# A nanobody on the helices of exodeoxyribonuclease VIII

The starting design is a 122-residue nanobody that sets all three CDR loops against a mostly helical surface of exodeoxyribonuclease VIII from Pseudomonadota. Every structure and binding effect described here is predicted, not measured.

Target sequence: MKNKAVRQYHLADHRNRVEAAINSLPNPGDPEAAESFAKAEGVLNTAKRYLGDELYDQFRITLDDMKPEYVG

Starting binder: EVQLVESGGGLVQPGGSLTLSCAASGFKFRLYTMAWYRQAPGKKRELVAGINRDGSTDYMDSVKGRFTISRDNAKNSVYLQMNSLRAEDTAVYYCAAALSGRPPMLAGYEYWGQGTLVTVSS

This is the structural model for those sequences.
Amino acid sequence: MKNKAVRQYHLADHRNRVEAAINSLPNPGDPEAAESFAKAEGVLNTAKRYLGDELYDQFRITLDDMKPEYVG
Amino acid sequence: EVQLVESGGGLVQPGGSLTLSCAASGFKFRLYTMAWYRQAPGKKRELVAGINRDGSTDYMDSVKGRFTISRDNAKNSVYLQMNSLRAEDTAVYYCAAALSGRPPMLAGYEYWGQGTLVTVSS
Repeated sequence: MKNKAVRQYHLADHRNRVEAAINSLPNPGDPEAAESFAKAEGVLNTAKRYLGDELYDQFRITLDDMKPEYVG
Repeated sequence: EVQLVESGGGLVQPGGSLTLSCAASGFKFRLYTMAWYRQAPGKKRELVAGINRDGSTDYMDSVKGRFTISRDNAKNSVYLQMNSLRAEDTAVYYCAAALSGRPPMLAGYEYWGQGTLVTVSS
């Protein structure tokens, strides 16, 4: 039996978690900026198996683009 | 709650100009790729112009040289300056947002506004 609705729920839930982590990042020059960025990377890593390759890659590219600002 | 609110649409004669605005809230605007799409009656929605967080832009071929996309991160707003308007530019124009590091044409846009109508007619 295919459970499309459950997979769509988990995708949406994990997409929301990754977006929330990124939207909650402090400014790059703030205290804890690098540590907060690492936590956002951890959120994305945990979400990987729920997001699928395409959405995971979009978020991964986004974080890689941001990373020099946060961790130098 | 995420909101994208377009404004500035209206009736204009061929050769005229309009500026569209999109005010964003509910997300960290400076991190998002923003885009304008349009949809004419009976046609599929198409990307008109997009702008990444670093300010780099992309345009569909038929609007290059006539339309300019810009953003103002302090006002959480994106704009489309439309010059030398033609009848084929008549459409509902939509603001869209994606959290993406890809070029605007390759981004997966998640958030959409309600649209603003642009009519180009004599």

Numbering runs sequentially along each chain and follows no antibody scheme. In CDR1, K28 and Y32 hydrogen bond to target N23, while L31 rests on target I22 and M66. In CDR2, R53 pairs with target D65 and E69. CDR3 seats L99 among target E19, I22, F59 and T62, and its backbone bonds to target Q58 and T62.

## The acidic residues of the target

Trial 1 changes D to R at position 54 in CDR2, where the aspartate has no steady partner on the target. Predicted binding rises, and the mutation is kept. The arginine forms salt bridges with target D65 and E69 and bonds to the backbone of D65. The likely gain comes from replacing a negative charge near an acidic patch with a long, positive side chain.

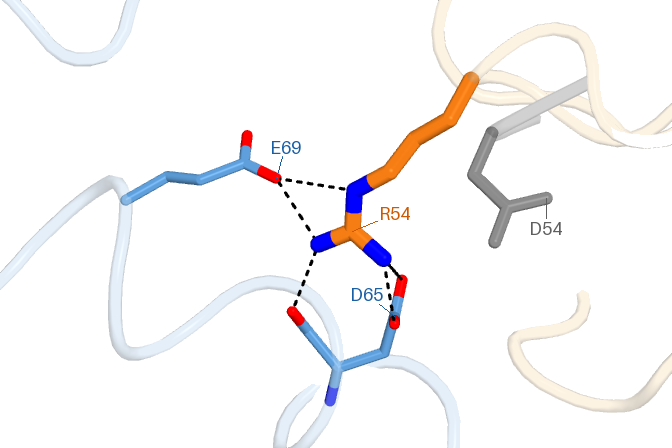
D to R at position 54 beside target D65 and E69, with the old side chain gray, the new one orange and target residues blue. Dashes in these pictures mark polar contacts in a single prediction; the discussion ignores those that don't recur across predictions.

Trial 2 combines F to W at position 27 with E to H at position 110. Binder F27 only grazes target N23, and binder E110 sits near the like charge of target E19. This variant is predicted to fall far short of the best design so far and is dropped. H110 does bond to target E19 and lean on R15, but W27 adds no contact and binder L31 leaves target I22. The larger ring may disturb CDR1, though either mutation could be responsible.

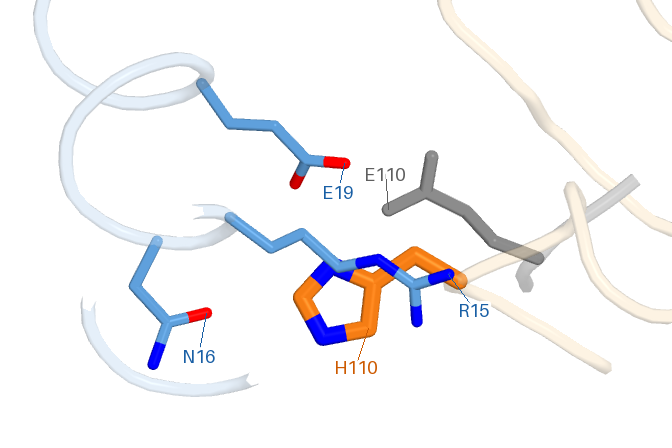
E to H at position 110, with target R15, N16 and E19.

## CDR3 along the helix bearing T62

Trial 3 changes G to S at position 101, where the glycine backbone bonds to target T62. Modelled engagement improves on the best design so far, so the serine stays. It keeps the backbone bond, fits against target I61, T62 and D65, and hydrogen bonds to D65. Binder R102 gains contact with target Q58, while binder L99 lets go of T62. A small polar side chain seems to use space that glycine leaves empty.

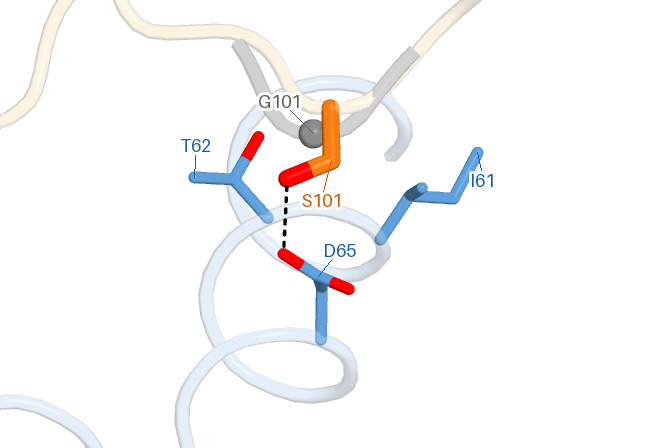
G to S at position 101, with target I61, T62 and D65.

Trial 4 changes S to T at position 101, adding a methyl group to the serine that lies against target I61, T62 and D65. Predicted binding drops sharply, and serine is retained. Threonine keeps the backbone bond and still touches D65, but loses the hydrogen bond to D65 and the fit against I61 and T62. A branched side chain probably cannot sit the same way so close to the helix.

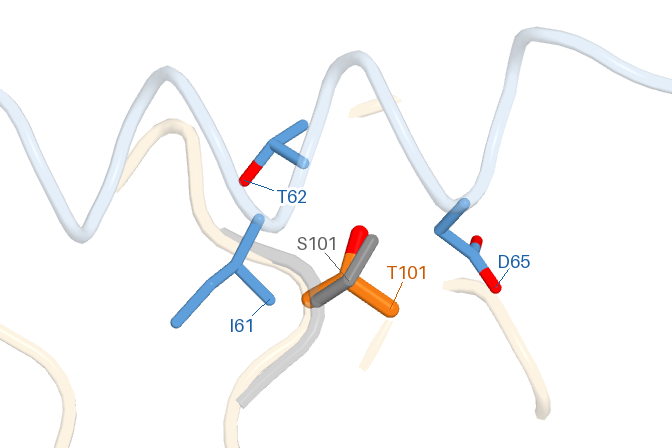
S to T at position 101, with target I61, T62 and D65.

Trial 5 pairs S to N at position 100 with Y to N at position 111. The serine rests on target Q58, and the tyrosine bonds to target E19. In the prediction, this binder performs far below the best design so far, and both mutations are discarded. N100 merely brushes target Q58 and T62, N111 has no steady contact, and binder S101 loses its backbone bond to T62. Asparagine may be too short to replace the tyrosine, but the two effects cannot be separated.

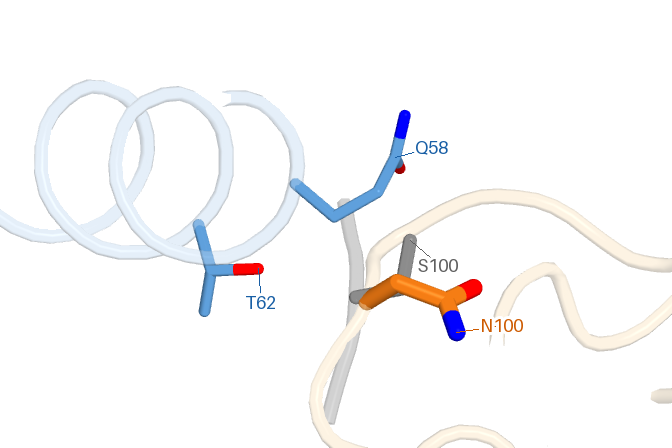
S to N at position 100, with target Q58 and T62.

## CDR1, CDR2 and the CDR3 edge near target R15

Trial 6 makes K to R at position 28 and R to D at position 54. The lysine bonds to the target backbone at N23 and L25, and the arginine pairs with target D65 and E69. Computed engagement is greatly reduced, so neither is kept. R28 finds the target backbone at I22 and L25, but D54 has no partner, the binder shifts, and its R53 loses the salt bridge to E69. Given trial 1, the charge reversal probably explains at least part of the loss.

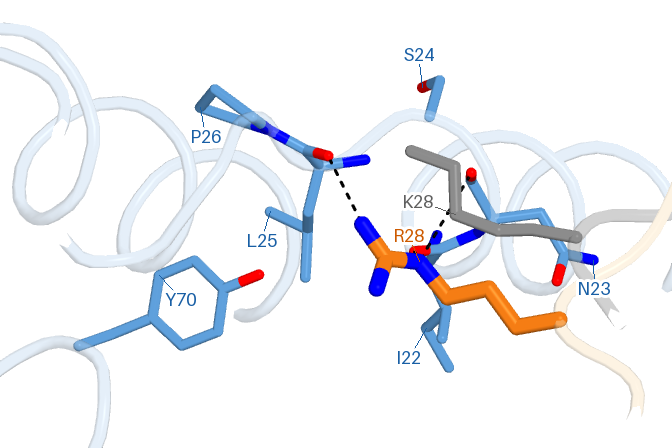
K to R at position 28, with target I22, N23, S24, L25, P26 and Y70.

Trial 7 makes M to P at position 105 and A to S at position 107 in CDR3. The methionine has no steady target contact, and the alanine just reaches target Q58. Predicted binding rises, and both are carried forward. P105 stays off the target, while the S107 backbone bonds to target R15. Binder Y32 gains a bond to target E19, and the L99 backbone bonds to target Q58 and T62, although binder S101 releases T62 and binder L31 releases I22. This suggests a reshaped loop, perhaps stiffened by proline, but neither mutation can be credited alone.

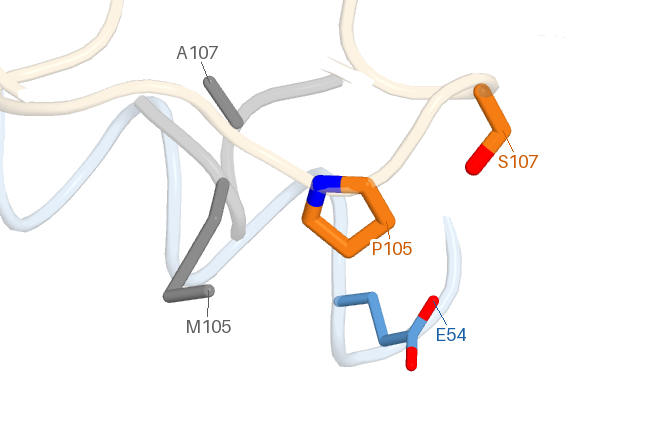
A to S at position 107 and M to P at position 105, with target E54 and the old binder laid onto the new pose.

Trial 8 changes F to E at position 27, whose ring hardly meets target N23. The variant is predicted to do much worse than the best design so far and is set aside. The glutamate lies against N23, yet binder Y32 loses target E19, and the backbones of binder L99 and S100 lose target T62. The phenylalanine may support CDR1 from within, a job poorly suited to a charged group.

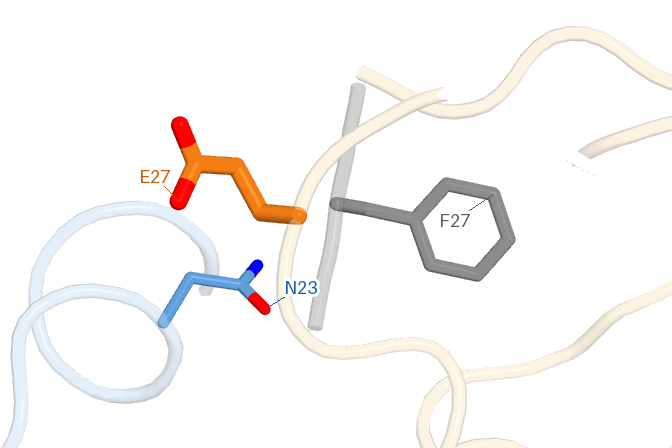
F to E at position 27, with target N23.

## The center of the site, from target E19 to T62

Trial 9 joins L to T at position 99 with G to S at position 108. The leucine nestles against target E19, I22 and F59, and the glycine backbone bonds to target R15 and Q58. Modelled engagement is far weaker, and the pair is dropped. No reliable bound arrangement emerges, so there are no new contacts to interpret. Lost hydrophobic bulk and lost glycine flexibility are both plausible causes.

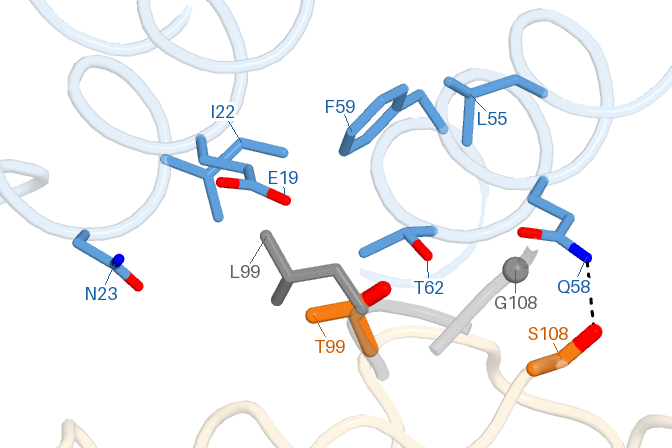
L to T at position 99 and G to S at position 108, with target E19, I22, N23, L55, Q58, F59 and T62.

Trial 10 changes Y to F at position 32, where the tyrosine hydrogen bonds to target E19 and N23. Predicted binding drops steeply, so tyrosine stays. Phenylalanine only skims N23, and new bonds from binder R30 to target Y70 and binder Y111 to N23 do not compensate. Since only the hydroxyl is removed, its hydrogen bonding is very likely what matters.

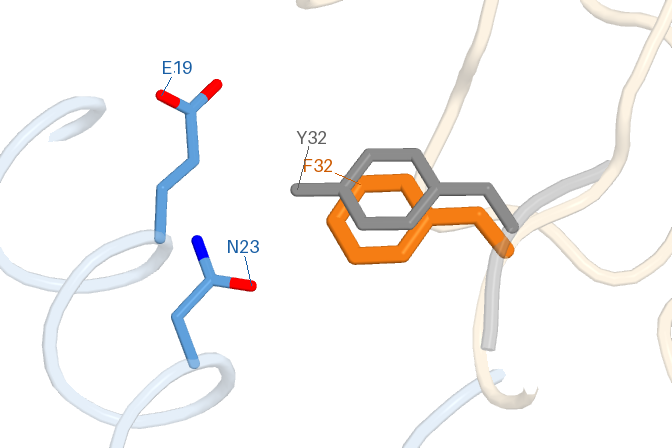
Y to F at position 32, with target E19 and N23.

Trial 11 combines F to W at position 27 with S to G at position 100. The phenylalanine grazes target N23, while the serine lies on target Q58 and bonds through its backbone to T62. This binder is computed to trail the best design so far by a wide margin and is not kept. It cannot be placed on the target with confidence. Tryptophan is shared with trial 2, which makes it suspect, but glycine could also loosen CDR3.

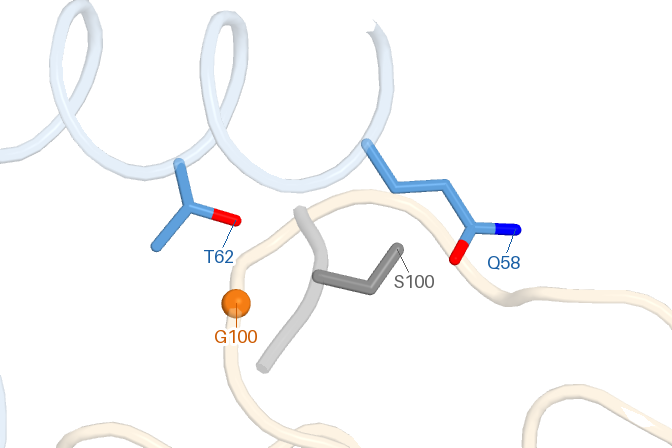
S to G at position 100, with target Q58 and T62.

## The flanks of the site

Trial 12 makes K to Q at position 28 and S to W at position 107. The lysine holds target N23 and L25, and the serine backbone holds target R15. Predicted engagement is comparable to that of the best design so far, which stays unchanged. Glutamine reproduces the lysine's contacts, suggesting that hydrogen bond donation matters more here than charge. Tryptophan keeps the backbone bond and adds contact with target E54 and L55. Both may be tolerated, or their effects may cancel.

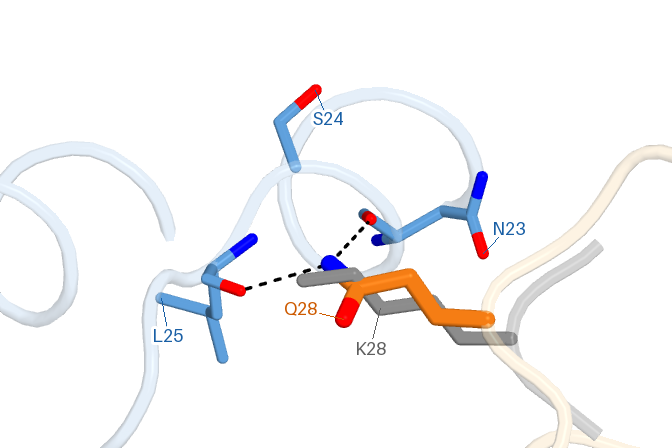
K to Q at position 28, with target N23, S24 and L25.

Trial 13 changes G to Y at position 108, whose backbone bonds to target R15 and Q58. Predicted binding falls heavily, and glycine is retained. Tyrosine keeps R15 and bonds to target E54, but the bond to Q58 goes, as do the backbone bonds from binder L99 to Q58 and T62. A side chain here probably keeps the loop from lying close to the helix, which would also fit trial 9.

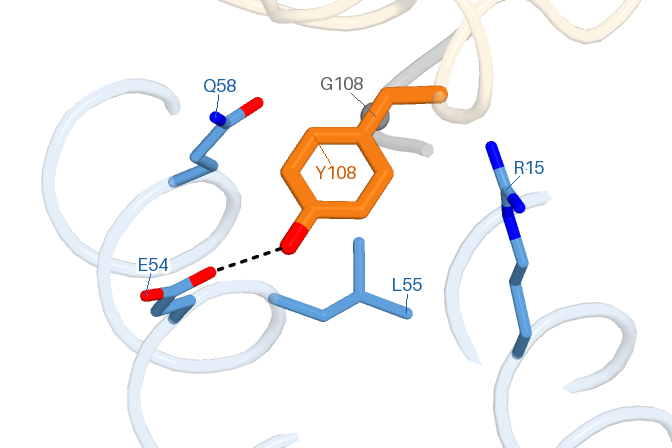
G to Y at position 108, with target R15, E54, L55 and Q58.

Trial 14 pairs L to F at position 31 with R to Y at position 53. The leucine rests on target M66, and the arginine forms salt bridges with target D65 and E69. The variant is expected to bind much less well than the best design so far and is discarded. Its placement is too uncertain to show contacts. Tyrosine cannot supply the positive charge and phenylalanine may crowd M66, but neither is tested alone.

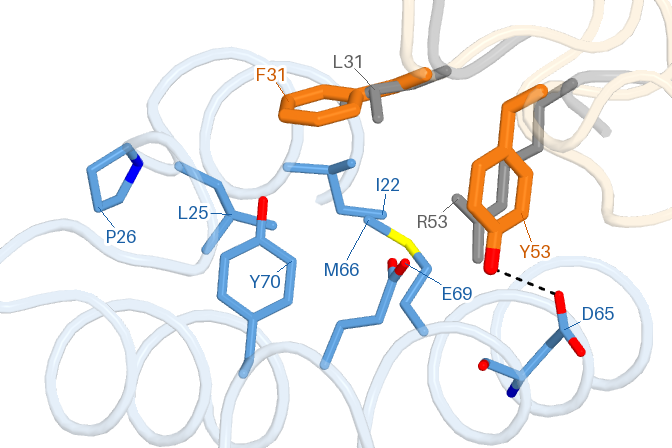
R to Y at position 53 and L to F at position 31, with target I22, L25, P26, D65, M66, E69 and Y70.

Trial 15 changes F to L at position 27, where contact with target N23 is marginal. Modelled engagement is strongly reduced, so phenylalanine stays. Leucine touches N23 just as lightly, so local contacts do not explain the result, although backbone bonding to target T62 moves from binder L99 and S100 to S101. Taken with the tryptophan and glutamate variants, this suggests that the binder relies on the size and shape of the phenyl ring.

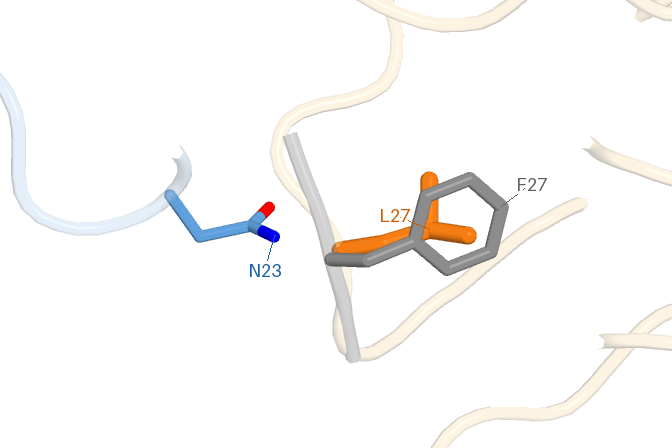
F to L at position 27, with target N23.

Trial 16 changes Y to H at position 109, where the tyrosine only brushes target R15. Predicted binding drops far, and the mutation is not kept. Histidine settles on target L55, but the backbones of binder S107 and G108 lose R15, and binder P104 leaves target Q58. The tyrosine may brace this stretch of CDR3 so that its neighbors can reach the target.

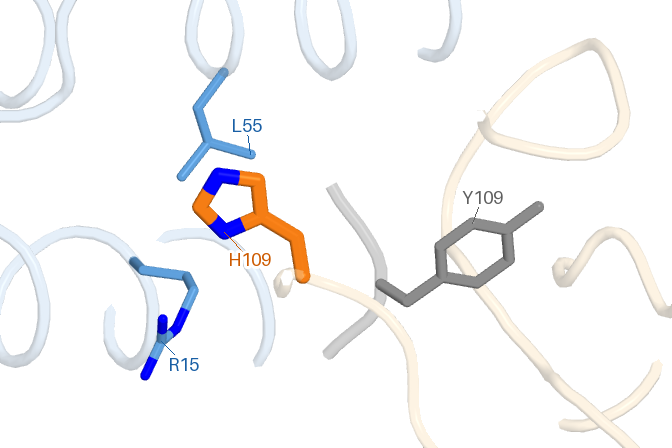
Y to H at position 109, with target R15 and L55.

## The whole interface

The best design overall comes from trial 7 and is predicted to bind far better than the start. It carries D to R at position 54, G to S at position 101, M to P at position 105 and A to S at position 107.

Final binder: EVQLVESGGGLVQPGGSLTLSCAASGFKFRLYTMAWYRQAPGKKRELVAGINRRGSTDYMDSVKGRFTISRDNAKNSVYLQMNSLRAEDTAVYYCAAALSSRPPPLSGYEYWGQGTLVTVSS

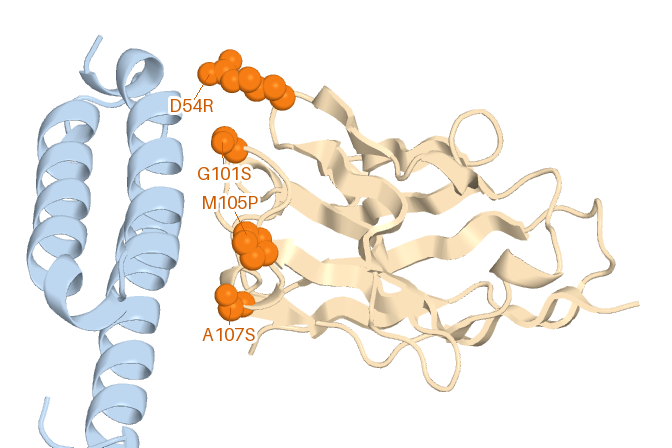
The final complex, with the target pale blue, the binder pale orange and the side chains that differ from the start as orange spheres.

The predictions favor arginines at binder positions 53 and 54 facing target D65 and E69, and a tyrosine at 32 bonding to target E19 and N23. Leucines at 31 and 99 cover target M66, I22 and F59, though each is varied only in a pair. Binder position 28 appears to need a hydrogen bond donor for the target backbone, and lysine or glutamine may serve.

In CDR3, the predictions favor a backbone lying close to target R15, Q58 and T62, with serines at 100 and 101, glycine at 108, and proline at 105 together with serine at 107. They disfavor an acid at 54, branching at 101, bulk at 108 and loss of the hydroxyl at 32. They also favor keeping binder F27 and Y109, which scarcely touch the target but probably hold the binding loops in shape.